Minibinder edits against an HxlR family regulator

The target is an HxlR family transcriptional regulator from Chryseobacterium. Its site is a mostly helical, leucine-rich surface bordered by polar and charged residues, which an 84-residue minibinder meets through helices 1 and 3.

Target sequence: MKENECPLYSSKIMLSIGDALEAVNGKWRIKIIAALLDEPKRFKQISNLIDGITDRMLSIELKKLEINLLVQRTSKYSSQAEYELTDHGRSLKPLIMELMNWGKLHREKVIGKQEVL

Starting binder: SNNMTAEELKALFPILVAAILALALAMADRGKATEEELDALRSMLSALGYIYANADPDDPEFKGRVKGVMDSVRSLIAFYEKNN

Predicted starting complex, target first:
């Protein structure tokens, strides 16, 4: 790579950004992982933290996250199972924290304008 | 080539983070990464390195956040290279 070339404008990165922005919109998985960043939680605790998710959708998404090694169950007994991030899932924490920070700044701009009204 | 200002780097950082996270979740859905996807992560890691090197030295918190994301990307690449 040439030292004076900015890698942010490479065609590989621009294609990846476009695909990734489409994939992020409307997905519950980021919110579920975010809900587990601080501690293991039971199904209902996760459901209560995520506005608008149905129990059916949360069940589907948690199963996907388990199959793909991002989330695991902490209890041997399914009725009391807690969900927690694996090491692989926890490696996403810096990414999720940045996304949450960006969302907080965006809301502050919108709410601040409304309060001036 | 363009020299980006510190403010431009700060504005692009969260977009790049969202792209990386979405790509990571897409790879997780399939349980594996294609070579194209791994190449995209390597390119994004290089872009983060550029942001890190050119970030305002008087903003060590921002530099630390960029480094944390770089560590996440390294972990993602390593995971799929081992488990693919």
């Amino acid at each position: 790579m040439k030292e004076n070339e900015c890698p942010l404008y490479s065609s590989k990165i621009m294609l990846s950004i476009g695909d990734a922005l489409e994939a992020v919109n409307g997905k519950w998985r980021i919110k579920i992982i975010a809900a587990l960043l601080d501690e293991p939680k039971r199904f209902k605790q996760i459901s209560n933290l995520i506005d608008g998710i149905t129990d059916r959708m949360l069940s589907i998404e948690l199963k996907k996250l388990e199959i793909n090694l991002l989330v695991q169950r902490t209890s041997k007994y399914s009725s009391q199972a807690e969900y927690e991030l694996t090491d692989h899932g926890r490696s996403l924490k810096p990414l999720i924290m940045e996304l949450m920070n960006w969302g907080k700044l965006h809301r502050e701009k919108v709410i601040g304008k409304q309060e001036v009204l | 080539s363009n020299n980006m200002t510190a403010e431009e780097l700060k504005a692009l950082f969260p977009i790049l983070v969202a792209a990386i996270l979405a790509l990571a979740l897409a790879m997780a859905d399939r349980g594996k990464a294609t070579e194209e996807e791994l190449d995209a992560l390597r390119s994004m890691l290089s872009a983060l390195g550029y942001i890190y090197a050119n970030a305002d030295p008087d903003d060590p918190e921002f530099k630390g956040r960029v480094k944390g994301v770089m560590d996440s990307v390294r972990s993602l690449i390593a995971f799929y290279e081992k488990n693919n």

All structures and binding effects here are computed, not measured. Target residues are always labelled as such; the rest belong to the binder.

Problem 1. What does L16W, in helix 1, do to the starting design?

Solution. Predicted affinity is about the same. Neither leucine nor tryptophan makes lasting contact with the target, so the added bulk seems to go unused. The starting design stays.

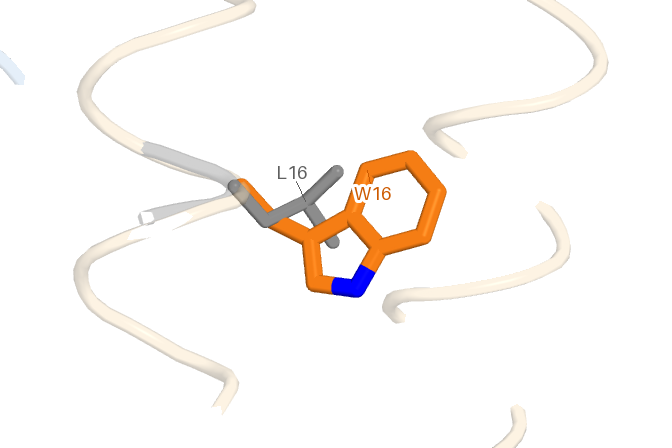
L16W, with the old binder laid onto the new pose: old side chain gray, new orange, and no target residue (blue in other close-ups) near enough to draw. Throughout, dashed lines are the polar contacts of just the one model drawn; the text goes by what most predictions agree on, which may be fewer bonds.

Problem 2. How does L76I, in helix 3, fare?

Solution. It brings a predicted gain and is carried forward. Both side chains rest against target L92, but isoleucine branches nearer the backbone and may fit more snugly. Elsewhere, L12 reaches target L8 and V17 reaches target L99, while S72 leaves target L95.

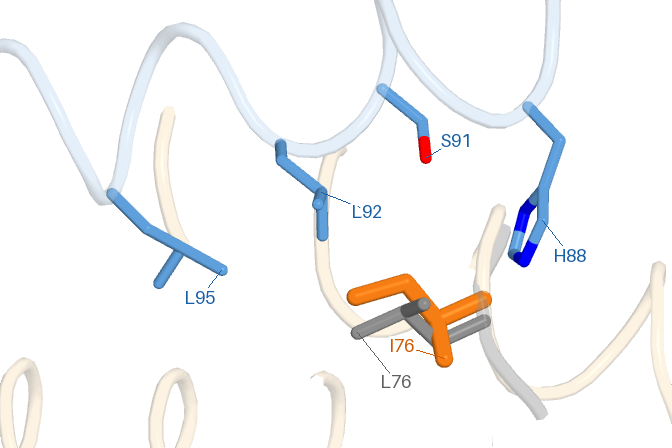
L76I beside target H88, S91, L92 and L95.

Problem 3. What follows from adding A47D+N83R, in helices 2 and 3?

Solution. The pair is computed to be favorable, and both edits are kept. Aspartate gives up alanine's contact with target L8, while arginine only grazes target L69, where asparagine had no steady partner. Other contacts with target L8 and C6 also disappear, so the contacts do not explain the gain.

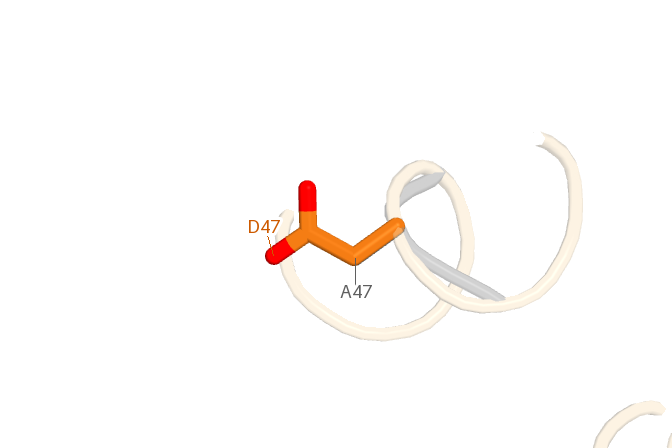
A47D, with the old binder laid onto the new pose and no target residue within drawing range.

Problem 4. Does F79Y+Y80H, in helix 3, change the prediction?

Solution. The predicted effect is roughly neutral, and neither edit is kept. Position 79 still meets target H88 but loses target L69, and position 80 loses its hydrogen bond to target H88. A new contact between A18 and target L21 may compensate.

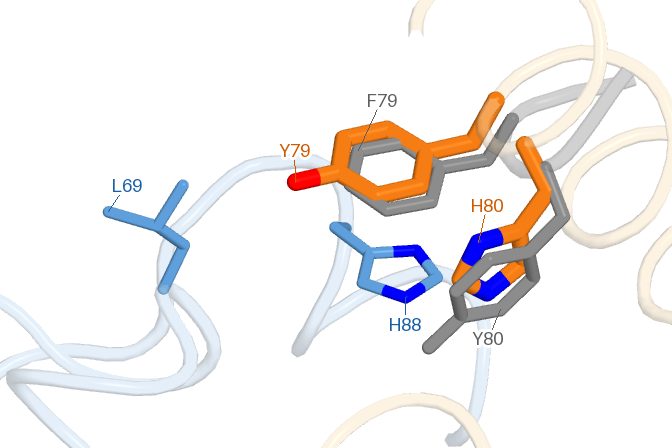
F79Y+Y80H with target L69 and H88.

Problem 5. How does F13R+A28Q, in helix 1, compare with the best design so far?

Solution. Predicted affinity is far lower, so the pair is dropped. R13 adds a salt bridge to target E98, which phenylalanine simply lay against. Q28 retains alanine's contacts with target N68 and L70 and adds hydrogen bonds to target R29 and the target K64 backbone. However, the binder shifts and V17 loses target L99, suggesting that the polar bonds come at the expense of overall fit.

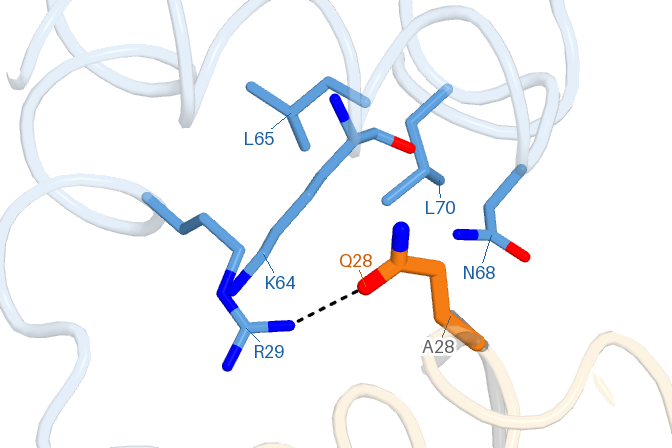
A28Q near target R29, K64, N68 and L70, with the old binder laid onto the new pose.

Problem 6. What happens with A18T+I76H, in helices 1 and 3?

Solution. A large predicted loss rules the pair out. Previously, A18 brushed target I17, L21 and L99, and I76 met target L92. Polar side chains may suit these greasy surroundings poorly, but the variant cannot be placed reliably, leaving its contacts unknown.

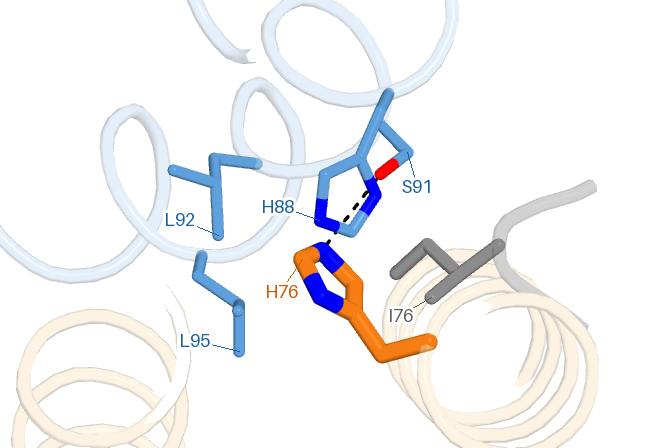
I76H with target H88, S91, L92 and L95.

Problem 7. What is the effect of A24G+D29L, in helix 1?

Solution. The predicted effect is negative, and the edits are set aside. Glycine loses alanine's faint touch on target L92. Leucine forfeits the salt bridge to target R29, although its backbone and that of G31 bond to target N68. Either the missing charge or a more flexible helix could be responsible.

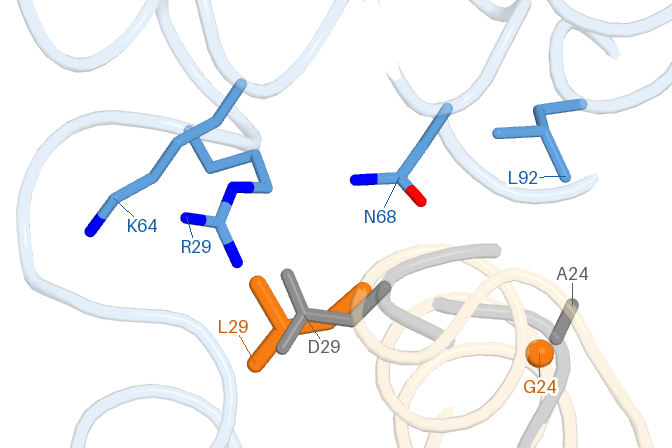
A24G+D29L with target R29, K64, N68 and L92.

Problem 8. Where does A11K+L21M, also in helix 1, rank?

Solution. Predicted binding hardly moves, so the best design so far stands. Lysine loses alanine's contact with target Y9. Methionine trades target L92 for target I30 while retaining target L95, I96 and L99, plausibly because it is flexible and still hydrophobic.

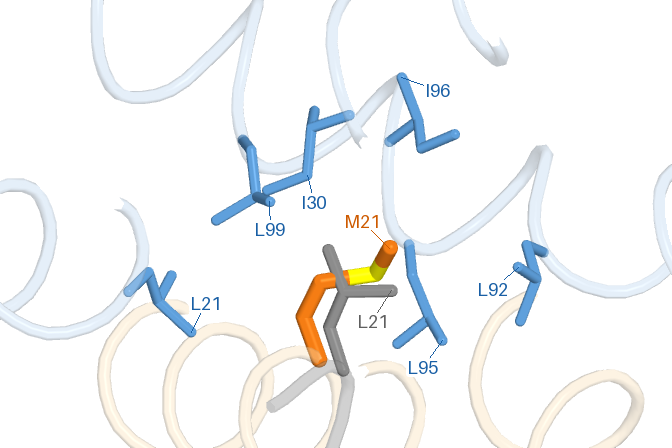
Binder L21M among target L21, I30, L92, L95, I96 and L99.

Problem 9. What comes of D29P+V69W, in helices 1 and 3?

Solution. The pair is computed to be strongly unfavorable and is discarded. No dependable bound arrangement emerges. Proline cannot reproduce aspartate's salt bridge to target R29, and tryptophan may crowd target P94, where valine sat, but this trial cannot separate those possibilities.

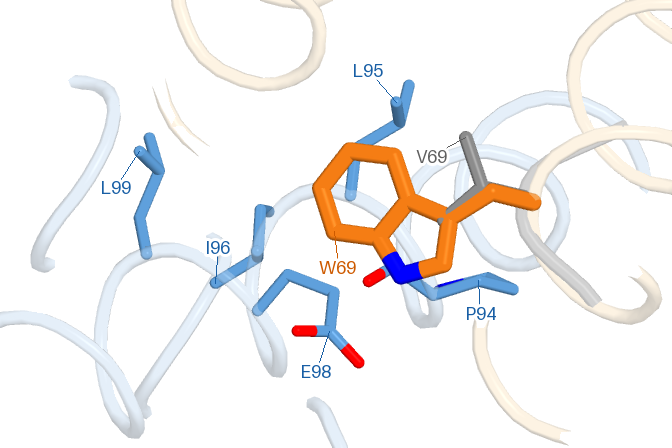
V69W near target P94, L95 and E98, with the variant laid onto the earlier design's pose.

Problem 10. How does helix 1 respond to I20L+L21Y?

Solution. Predicted affinity is lower, and both old residues stay. Position 20 meets target L95 either way. Tyrosine gains target N25 and I30 but loses target L92, and L25 loses target I30. The larger, partly polar ring may disturb neighboring packing, though its effect is not isolated.

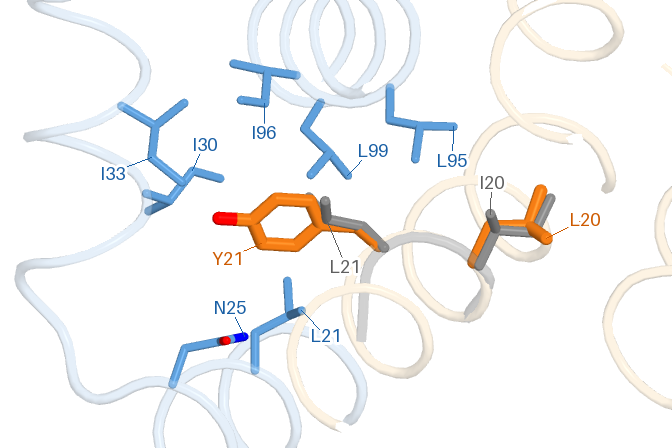
I20L+L21Y with target N25, I30, L95, I96 and L99.

Problem 11. What does F13L+V17A do in the same helix?

Solution. Predicted affinity is higher, making this the best design so far. L13 preserves the contact with target E98, and A17 holds target L95 and E98 while releasing target L99. S72 regains target L95. Smaller side chains may let the helices settle more comfortably, but neither edit can be credited alone.

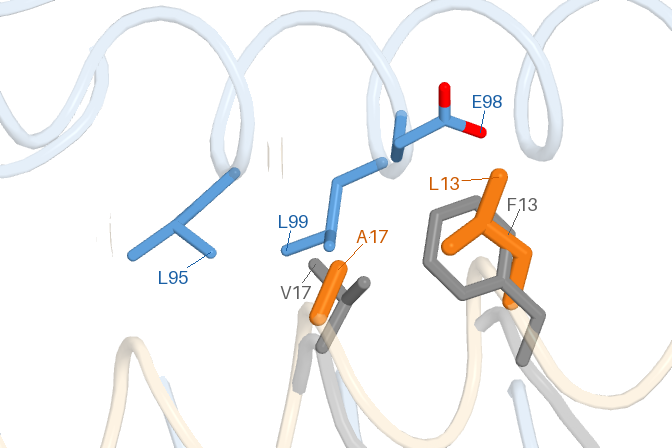
F13L+V17A with target L95, E98 and L99.

Problem 12. Does the charge reversal E7K, in helix 1, matter?

Solution. The computed effect is negligible, and E7 stays. Neither side chain engages the target steadily, which probably explains the indifference, although neighboring E8 loses target Y9.

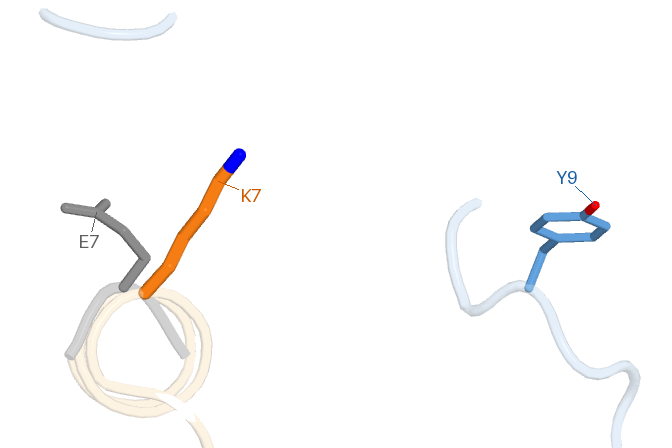
E7K near target Y9.

Problem 13. How does N2L+I76R, in the opening loop and helix 3, fare?

Solution. The predicted effect is strongly negative, so neither edit survives. Position 2 remains off the interface. Arginine still meets target L92 and adds hydrogen bonds to target H88 and S91, but F79 loses target L69. Burying a charge may cost more than those bonds return, consistent with the trial that placed polar histidine here.

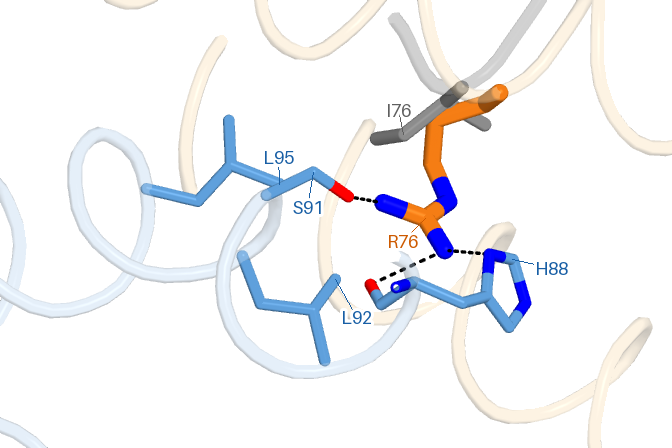
I76R beside target H88, S91, L92 and L95.

Problem 14. What results from A18L+F79Q, in helices 1 and 3?

Solution. There is a large predicted loss, and the pair is rejected. Leucine adds target A20 to alanine's contact with target L99. Glutamine keeps target H88 but loses target L69. Tyrosine also lost that contact in trial 4 without a net predicted penalty, so the missing aromatic ring may matter more.

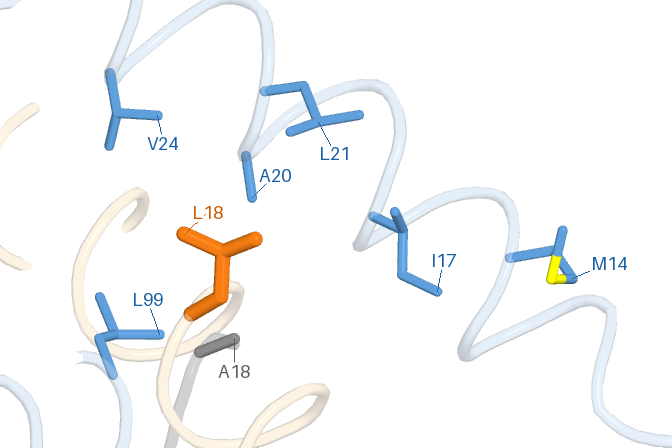
A18L with target M14, I17, A20, L21, V24 and L99.

Problem 15. What does L21I, in helix 1, do alone?

Solution. It is computed to be unfavorable, so leucine stays. Isoleucine keeps target L95 and I96, gains target I30 and L99, and loses target L92 as the binder shifts. Methionine was tolerated with the same partners, suggesting that the difficulty is branching near the backbone.

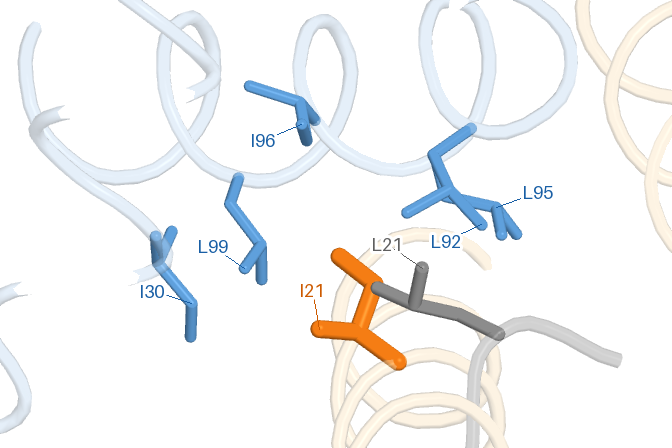
L21I among target I30, L92, L95, I96 and L99.

Problem 16. How does helix 3 take S72L+Y80N?

Solution. Predicted affinity falls sharply, and the edits are dropped. The variant's position on the target is too uncertain to assign contacts. Leucine cannot replace serine's hydrogen bond to the target S91 backbone, and asparagine may be too short to replace tyrosine against target H88.

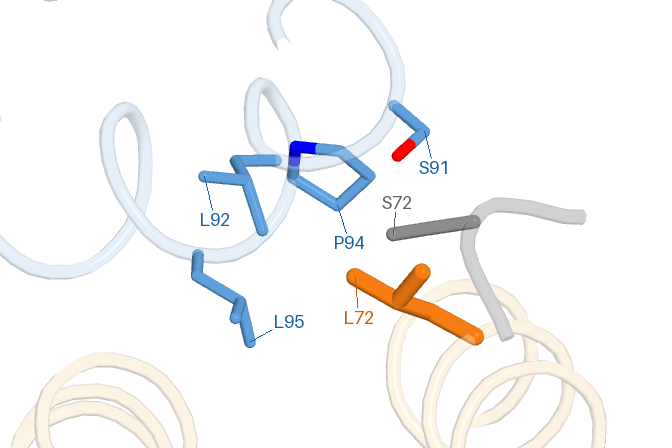
S72L with target S91, L92, P94 and L95.

Problem 17. What happens with A18L+V73A, in helices 1 and 3?

Solution. Predicted affinity is essentially unchanged, and neither edit is adopted. The binder repositions, with leucine touching target A20 and V24 as well as target L99; position 73 has no steady partner either way. This points toward F79Q as the liability in trial 14, unless V73A masks a cost of A18L.

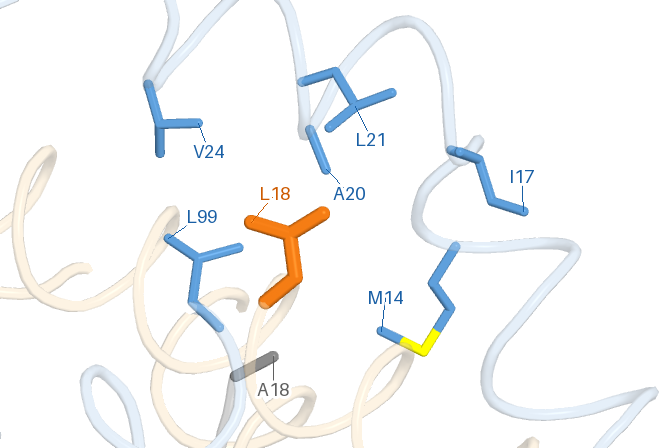
A18L beside target M14, I17, A20, L21, V24 and L99.

The best design overall comes from trial 11 and carries F13L+V17A+A47D+L76I+N83R. Its predicted affinity is far higher than the starting design's, and its interface is modelled with confidence.

Final binder: SNNMTAEELKALLPILAAAILALALAMADRGKATEEELDALRSMLSDLGYIYANADPDDPEFKGRVKGVMDSVRSIIAFYEKRN

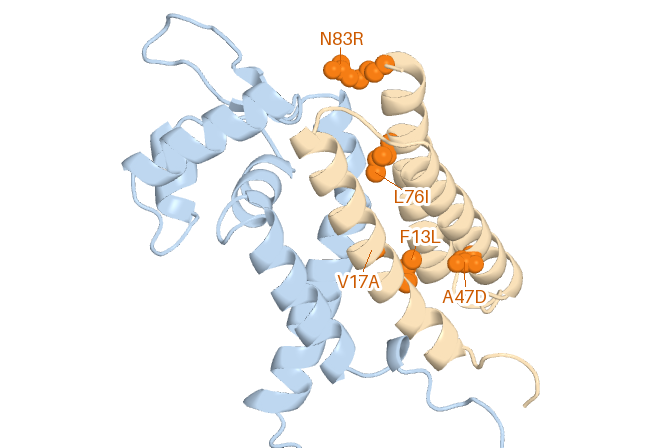
The whole final complex, with the target pale blue, the binder pale orange and side chains that differ from the start as orange spheres.

The predictions favor a hydrophobic helix 1 face with modest side chains: L13 and A17 near target E98, I20 against target L95, and leucine or methionine at position 21 against target L95 and I96. At the edge, they favor keeping A28 beside target L70 and acidic D29 opposite target R29. Along helix 3, they favor V69 on target P94, a small hydrogen-bond donor at position 72 for target S91, isoleucine at 76 against target L92, and aromatic rings at 79 and 80 beside target H88.

They discourage isoleucine or tyrosine at binder position 21, polar residues at 76, extra bulk at 69 or 72, and new polar bonds that disturb the fit. Most of these preferences rest on paired edits; only the choices between leucine and isoleucine at 21 and 76 are isolated.